A tryptophan on a helix anchored the site that this nanobody faced on its target, an AraC effector-binding domain-containing protein from Paenibacillus albidus. All structures and outcomes here were computed predictions, plausible but untested by experiment.

Target sequence: MNTEIVHKGEFTLCGISTRTTNAEEMSGKGRLSQLWQDYFSSSLASRVADPSSQLIYALYTDYESDASGAYTVIVGQDVAAEEVNPADGYQYAKVPEGKYMVFTVPAGPVYEKVAQTWGEIWAYFQNAAEVRTYIGDYECYDSRNADPAEIKIYIGIQ

Starting nanobody, numbered sequentially along the chain: QVQLQESGGGLVQPGGSLRLSCAASGDTSGNLFEGWYRQSPGKQRELVATIAVGGFTKHVYSVKGRFTISRENAKNAWYLQMNSLKPEDTGVYYCHAGSLGFKQSWGQGTQVTVSS

This is the structural model for those sequences.
């Protein structure tokens, strides 16, 4: 498990969102699989101006409490502040400035490796000195230098 | 470009079972979602079941408990096991996937007909 701690500046996502719980997602009644399909079917996916900068983000935010409560997920892409246009019907969210612990997802089938990495994150934080903030955590799917694509999970910490 | 091909459709009596397969022409390890849609006569294409990144699955209400989506990494394939089939399940079934780089693929469809 590769980790590092970084400071990230604030940035803005434009995407499609849903609100869910881990219990719902584990039951087969979840909303996250549909969210990914909705994003790919949207006009947002076709608005990529530079194919070489094909970053996709999944932001976990608006936590009711911690990972045991409800939270919002936004799947989308970063946009410049001047591109924000709430009237277009998409969700805009700010990914918080702050300190993040970064977990690199190993190469392999994305379904399995992303899920495994989240499991390792949860296990890590059971007894970690670092304290999660729960103000925003995100996955970054980077295919710009694709082979293999680089996937990282950013966990907000104090 | 990855191509998708469905198989396993056919004619079946109510209460019967079918297993649909979606075979991809290339590597699927970068897929962010995989799914099955269907189009019934006179209706729009609708989601039936999906798997997405992180291993999350969804089955729409009308097929919950009867259909199961699964995947096989080594074969670049995913499946729809359909049990307790009803006449309203009749339609053309399509497999669908989206991957890193904003790429999407659709199969050409396989007919499922449930009638006595």
């Amino acid at each position: 498990m590769n980790t590092e701690i970084v400071h990230k500046g604030e940035f803005t996502l434009c995407g499609i969102s849903t609100r869910t719980t881990n219990a719902e997602e584990m039951s087969g009644k979840g909303r996250l699989s549909q969210l990914w399909q909705d994003y790919f079917s949207s006009s947002l996916a076709s608005r990529v101006a530079d194919p070489s900068s094909q970053l996709i983000y999944a932001l976990y935010t608006d936590y009711e409490s911690d990972a045991s409560g409800a939270y919002t997920v936004i799947v989308g892409q970063d946009v410049a502040a001047e591109e924000v246009n709430p009237a277009d019907g998409y969700q805009y969210a700010k990914v918080p400035e702050g300190k993040y612990m970064v977990f690199t997802v190993p190469a392999g089938p994305v379904y399995e490796k992303v899920a495994q990495t989240w499991g390792e994150i949860w296990a890590y934080f059971q007894n970690a000195a670092e304290v999660r903030t729960y103000i925003g955590d995100y996955e970054c799917y980077d295919s710009r230098n694709a082979d293999p694509a680089e996937i990282k999970i950013y966990i907000g910490i104090q | 470009q990855v191509q998708l091909q469905e198989s396993g459709g056919g004619l079946v009596q109510p209460g019967g079972s079918l297993r649909l397969s979606c075979a991809a022409s290339g590597d699927t390890s970068g897929n962010l979602f995989e799914g099955w849609y269907r189009q019934s006569p006179g209706k729009q294409r609708e989601l039936v079941a999906t798997i997405a990144v992180g291993g999350f699955t969804k089955h729409v209400y009308s097929v919950k408990g009867r259909f199961t989506i699964s995947r096989e990494n080594a074969k670049n394939a995913w499946y729809l096991q359909m049990n307790s089939l009803k006449p309203e399940d009749t339609g053309v079934y399509y497999c669908h996937a989206g991957s890193l780089g904003f790429k999407q693929s659709w199969g050409q469809g396989t007919q499922v007909t449930v009638s006595s």

That tryptophan, the target's Trp36, touched binder Leu32 and Phe33 from CDR1 and Ala52 and Val53 from CDR2. In CDR3, binder Phe102 lay against a mostly hydrophobic target patch around Val48 and Ile56.

The first candidate, A52M, ranked far lower than the starting design. Binder Ala52 had fitted against target Ser33 and Trp36, and with methionine the model found no reliable placement for the nanobody. There was probably too little room beside the helix for a long side chain.

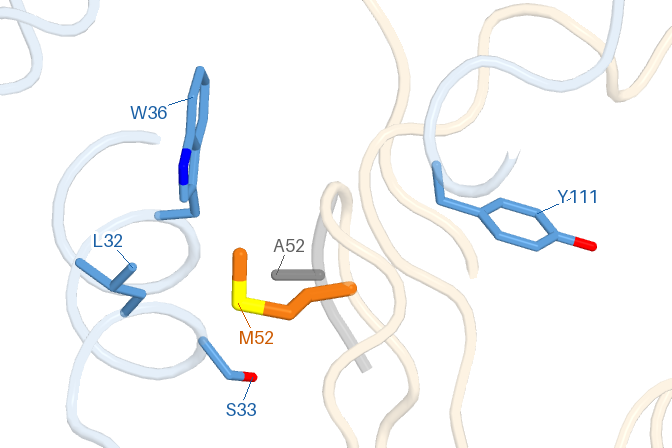
A52M is shown near target Ser33 and Trp36, with the old side chain gray, the new one orange and target residues blue. Dashes in these pictures mark polar contacts in a single prediction; only those that persist from model to model count as bonds in the text.

Pairing L32V with A52V made the nanobody much less likely to bind, by the model. Binder Leu32 had reached the rings of target Trp36, Phe40 and Tyr141, but the new complex was too uncertain to read. Valine may have been too short at position 32, too broad at 52, or both.

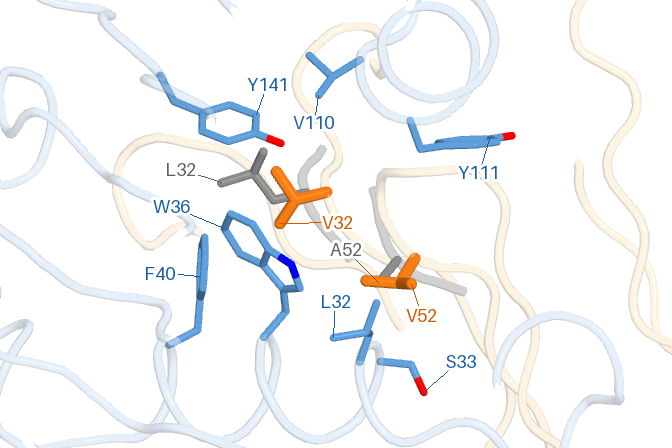
L32V and A52V are shown with target Ser33, Trp36, Phe40 and Tyr141.

The candidate carrying G55W and H59F ranked higher and became the parent sequence, the base for further replacements. In CDR2, Gly55 had only grazed target Tyr111, whereas tryptophan lay against target Asn22, Glu25, Met26, Tyr60, Trp118 and Trp122. Binder position 59 went from brushing target Gly28 to resting on Tyr111 and Glu112. Burying a large ring among aromatic neighbours was a plausible benefit, although the two replacements were not separated.

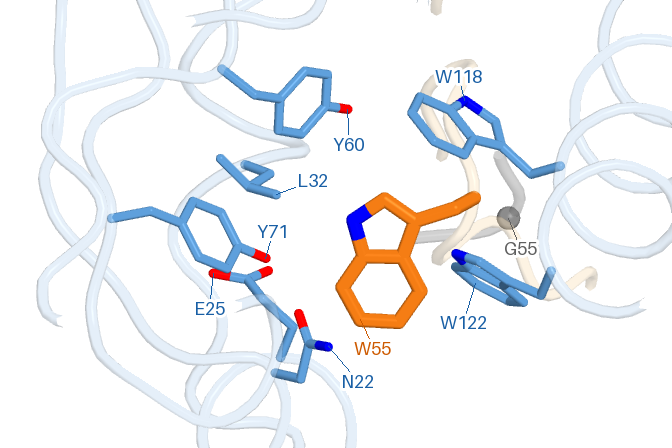
G55W is shown among target Tyr60, Trp118 and Trp122, with the old binder superimposed on the new pose.

F33G with W55G underperformed the parent sequence by a wide margin in silico. Binder Phe33 had covered target Trp36, Gln37 and Phe40, while Trp55 had occupied the aromatic patch around target Trp118. No dependable pose emerged, probably because two glycines removed much of the packing surface and loosened the loops.

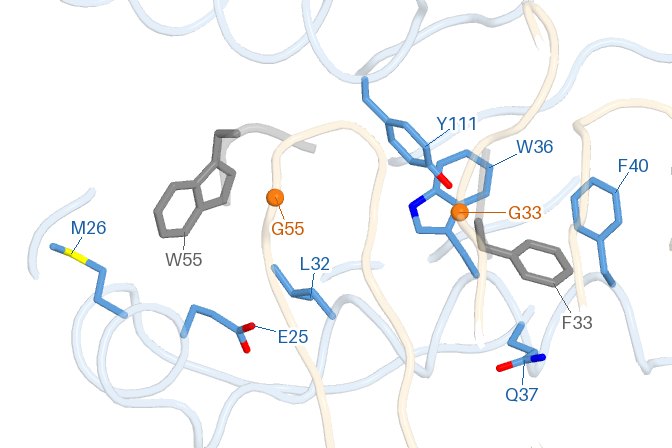
F33G and W55G are overlaid on the parent pose near target Met26, Trp36 and Phe40.

G101P, in CDR3, ranked far worse. Glycine had skimmed target Pro51 and Ser143, and proline leaned on target Gln54 instead, while binder Asn31 lost target Tyr111. These shifts hardly explained so large a drop, though proline's ring may have forced an unsuitable backbone shape.

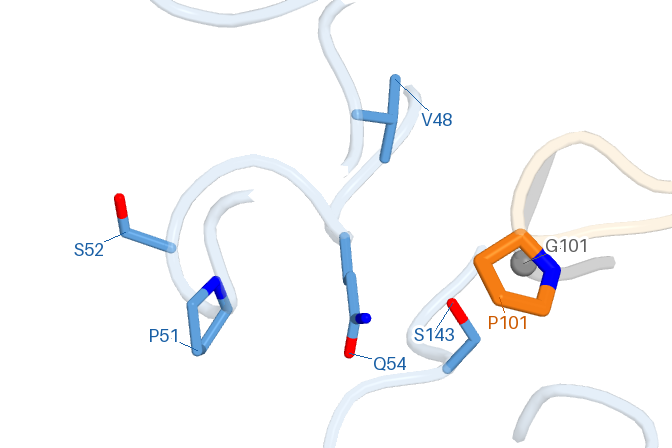
G101P is shown beside target Pro51, Gln54 and Ser143.

With E34S and A52H, the next candidate ranked much lower. Binder Glu34 had packed against target Tyr111 and shared a backbone hydrogen bond with it; the new residues could not be placed with confidence. Crowding at position 52 again seemed likely, but shortening residue 34 may also have mattered.

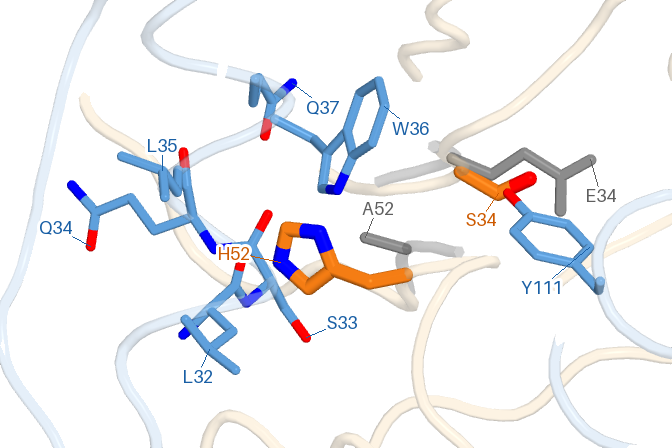
E34S and A52H are overlaid on the parent pose near target Ser33, Trp36 and Tyr111.

L100D left the nanobody far less likely to bind, by the model. This CDR3 leucine had rested on target Tyr141 and Ala149, and aspartate yielded no trustworthy complex. Stripping water from a carboxylate is costly, and these largely nonpolar neighbours presumably offered little in return.

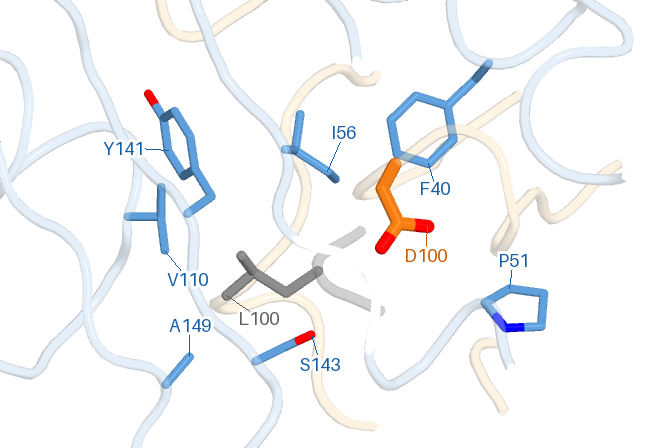
L100D is overlaid on the parent pose near target Tyr141, Ser143 and Ala149.

The combination of W55I and K103I ranked far worse. Binder Trp55 had spread from target Asn22 to Trp122, while Lys103 had scarcely reached target Phe40. The new pose was unresolved, making the lost ring a reasonable suspect without clearing the other replacement.

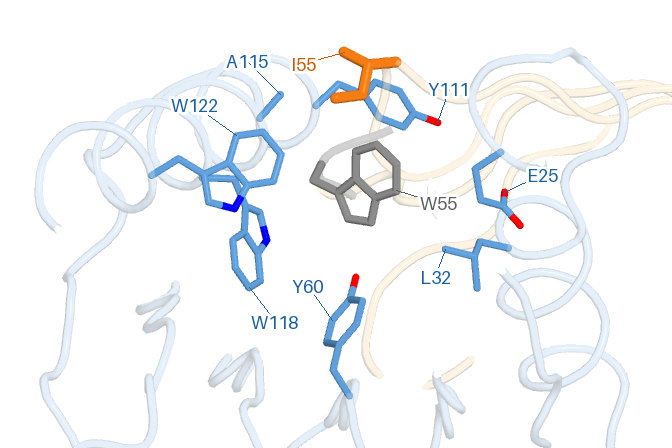
W55I is overlaid on the parent pose among target Tyr60, Trp118 and Trp122.

F33L together with S99N underperformed heavily in silico. Leucine kept the contacts with target Trp36, Gln37 and Phe40, and asparagine, like serine, stayed at the fringe of Phe40. Elsewhere, binder Leu47 lost target Gln34 and binder Trp55 gained a hydrogen bond to target Asn22. The contacts did not account for the result.

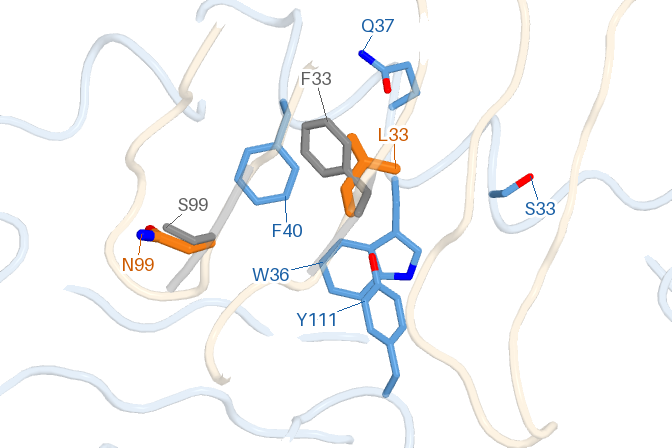
F33L and S99N are shown with target Trp36, Gln37 and Phe40.

A candidate with S29Y and Q104W ranked lower. Binder Tyr29 preserved the backbone pairing with target Val110 and added contact with Gly108 and Pro109. Binder Trp104 still touched target Phe40 but lacked glutamine's hydrogen bond to its backbone. That loss may have outweighed the added surface.

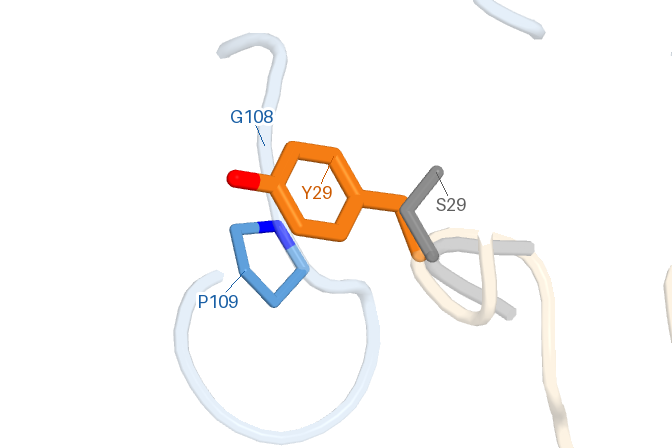
S29Y is shown beside target Gly108 and Pro109.

F33I outperformed the parent sequence in silico and was carried forward. Isoleucine retained phenylalanine's packing against target Trp36, Gln37 and Phe40, along with the backbone hydrogen bond to Tyr111. Binder Phe56 now reached target Trp36, and binder Tyr61 formed a hydrogen bond to target Gln34. Branching near the backbone may have let the nanobody settle better against the helix. Leucine, of equal size, had fared very differently, though in the company of S99N.

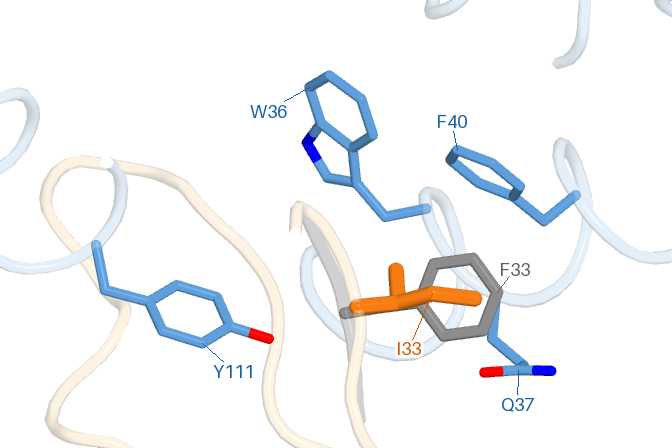
F33I is shown with target Trp36, Gln37, Phe40 and Tyr111.

H96N ranked worse than this new parent sequence. At the base of CDR3, asparagine turned a marginal contact with target Gln37 into a hydrogen bond. Meanwhile, binder Trp55 gave up target Glu25, Met26 and Trp122 and formed hydrogen bonds to Asn22 and Tyr71. The polar gains perhaps failed to repay the lost packing.

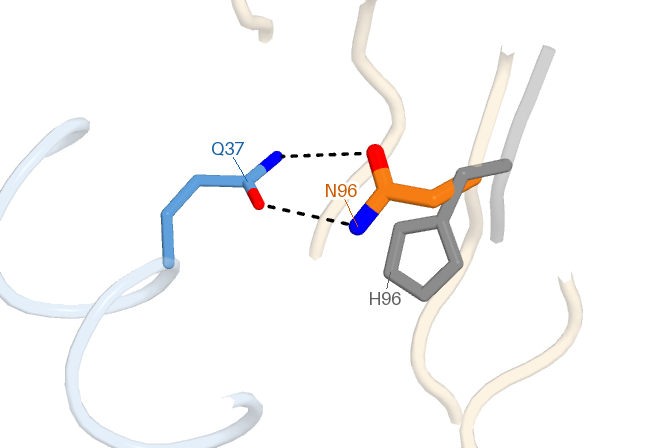
H96N is shown beside target Gln37.

H96N combined with G101D was more likely to bind, by the model, and both replacements entered the parent sequence. Asn96 again bonded to target Gln37. Binder Gly101 had by now formed a backbone hydrogen bond with target Ser143; Asp101 only brushed Ser143 and Pro51, and binder Leu100 took over that bond while leaving target Tyr141. Binder Phe102 exchanged target Tyr39 for Leu55. Since H96N alone had ranked worse, G101D made the difference in this background, possibly by reshaping the loop.

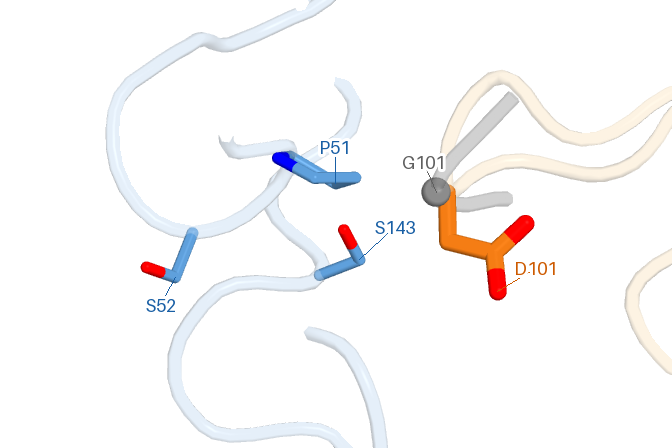
G101D is shown near target Pro51, Ser52 and Ser143.

L100W with F102L ranked about level with the parent sequence and was not kept. Tryptophan traded leucine's contacts with target Ser143 for Val110 and Pro148, retaining Ala149. Binder Leu102 held on to target Val48 and Ile56 but shifted from Pro51, Gln54, Leu55 and Gln77 toward Tyr39, Phe40 and Ala45. Either both positions tolerated other hydrophobic shapes, or the effects cancelled.

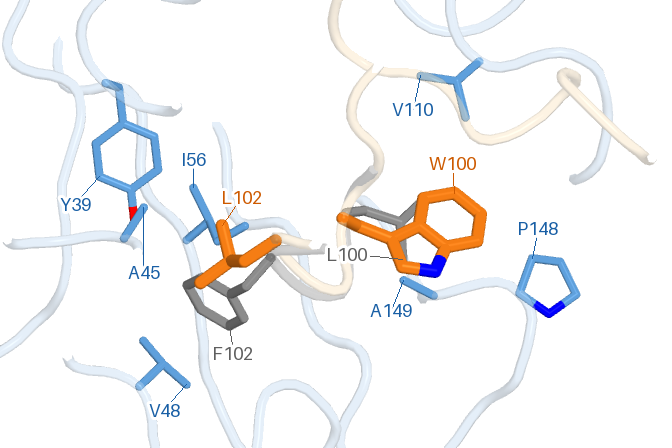
L100W and F102L are shown with target Val48, Ile56, Val110 and Ala149.

W55F left the ranking essentially unchanged, and tryptophan stayed. Phenylalanine kept target Trp118 and Trp122, while neighbouring binder Phe56 left target Leu32 and Trp36 to cover Asn22, Glu25 and Met26. A smaller ring apparently sufficed when its neighbour shared the surface.

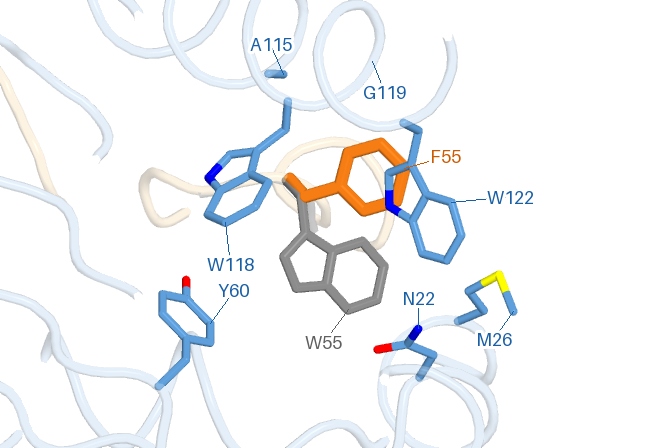
W55F is shown among target Tyr60, Trp118 and Trp122.

F59H plus F102L performed much like the parent sequence in silico and was not adopted. Histidine touched target Glu25 and Met26, as binder Phe59 did by this stage, and Leu102 again kept target Val48 and Ile56. Binder Leu100 lost its hydrogen bond to target Ser143. The result hinted that Phe59 was dispensable and that G55W had mattered more in their earlier pairing.

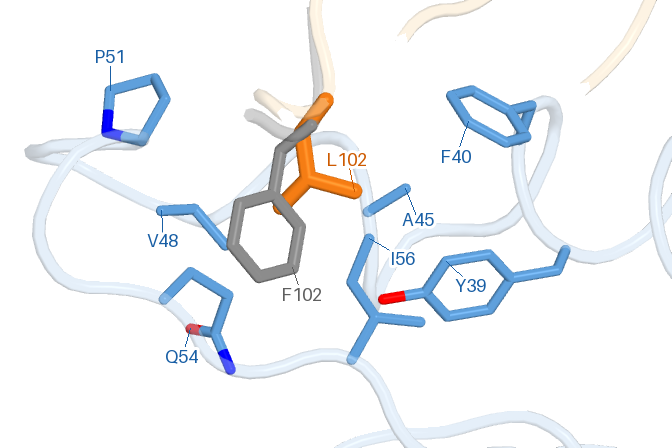
F102L is shown with target Tyr39, Val48, Gln54 and Ile56.

The best design overall carried F33I, G55W, H59F, H96N and G101D, and ranked far higher than the start.

Final sequence: QVQLQESGGGLVQPGGSLRLSCAASGDTSGNLIEGWYRQSPGKQRELVATIAVGWFTKFVYSVKGRFTISRENAKNAWYLQMNSLKPEDTGVYYCNAGSLDFKQSWGQGTQVTVSS

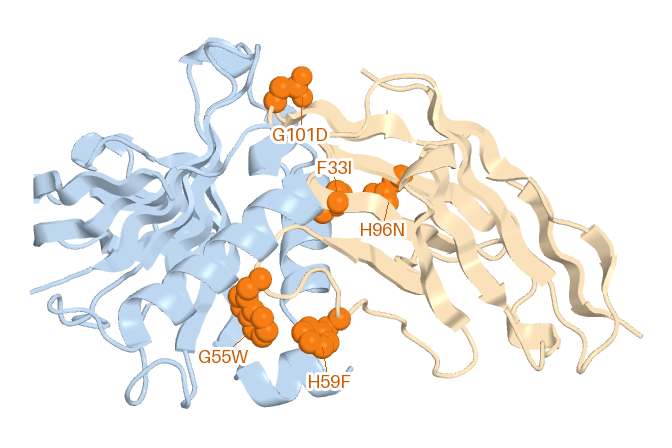
The whole final complex is shown with the target pale blue, the binder pale orange and side chains that differ from the start as orange spheres.

The predictions favored a close hydrophobic fit around target Trp36 and Phe40, supplied by binder Leu32, Ile33, Val53 and a small Ala52. They also favored an aromatic ring at binder position 55 against target Trp118 and Trp122, and accepted more than one hydrophobic shape at positions 100 and 102. Hydrogen bonds framed this core: binder Tyr37, Thr50 and Asn96 met target Gln37, binder Gln104 met the backbone of target Phe40, and CDR1 made backbone bonds with target Val110 and Tyr111. Asn96 was favored only alongside Asp101.

The clearest things to avoid, by the model, were bulk at binder position 52, aspartate at 100 and proline at 101. Candidates that removed the ring at 55, shortened Leu32, put glycine or leucine at 33, or replaced Gln104 also ranked lower, although each carried a second replacement that could have shared the blame.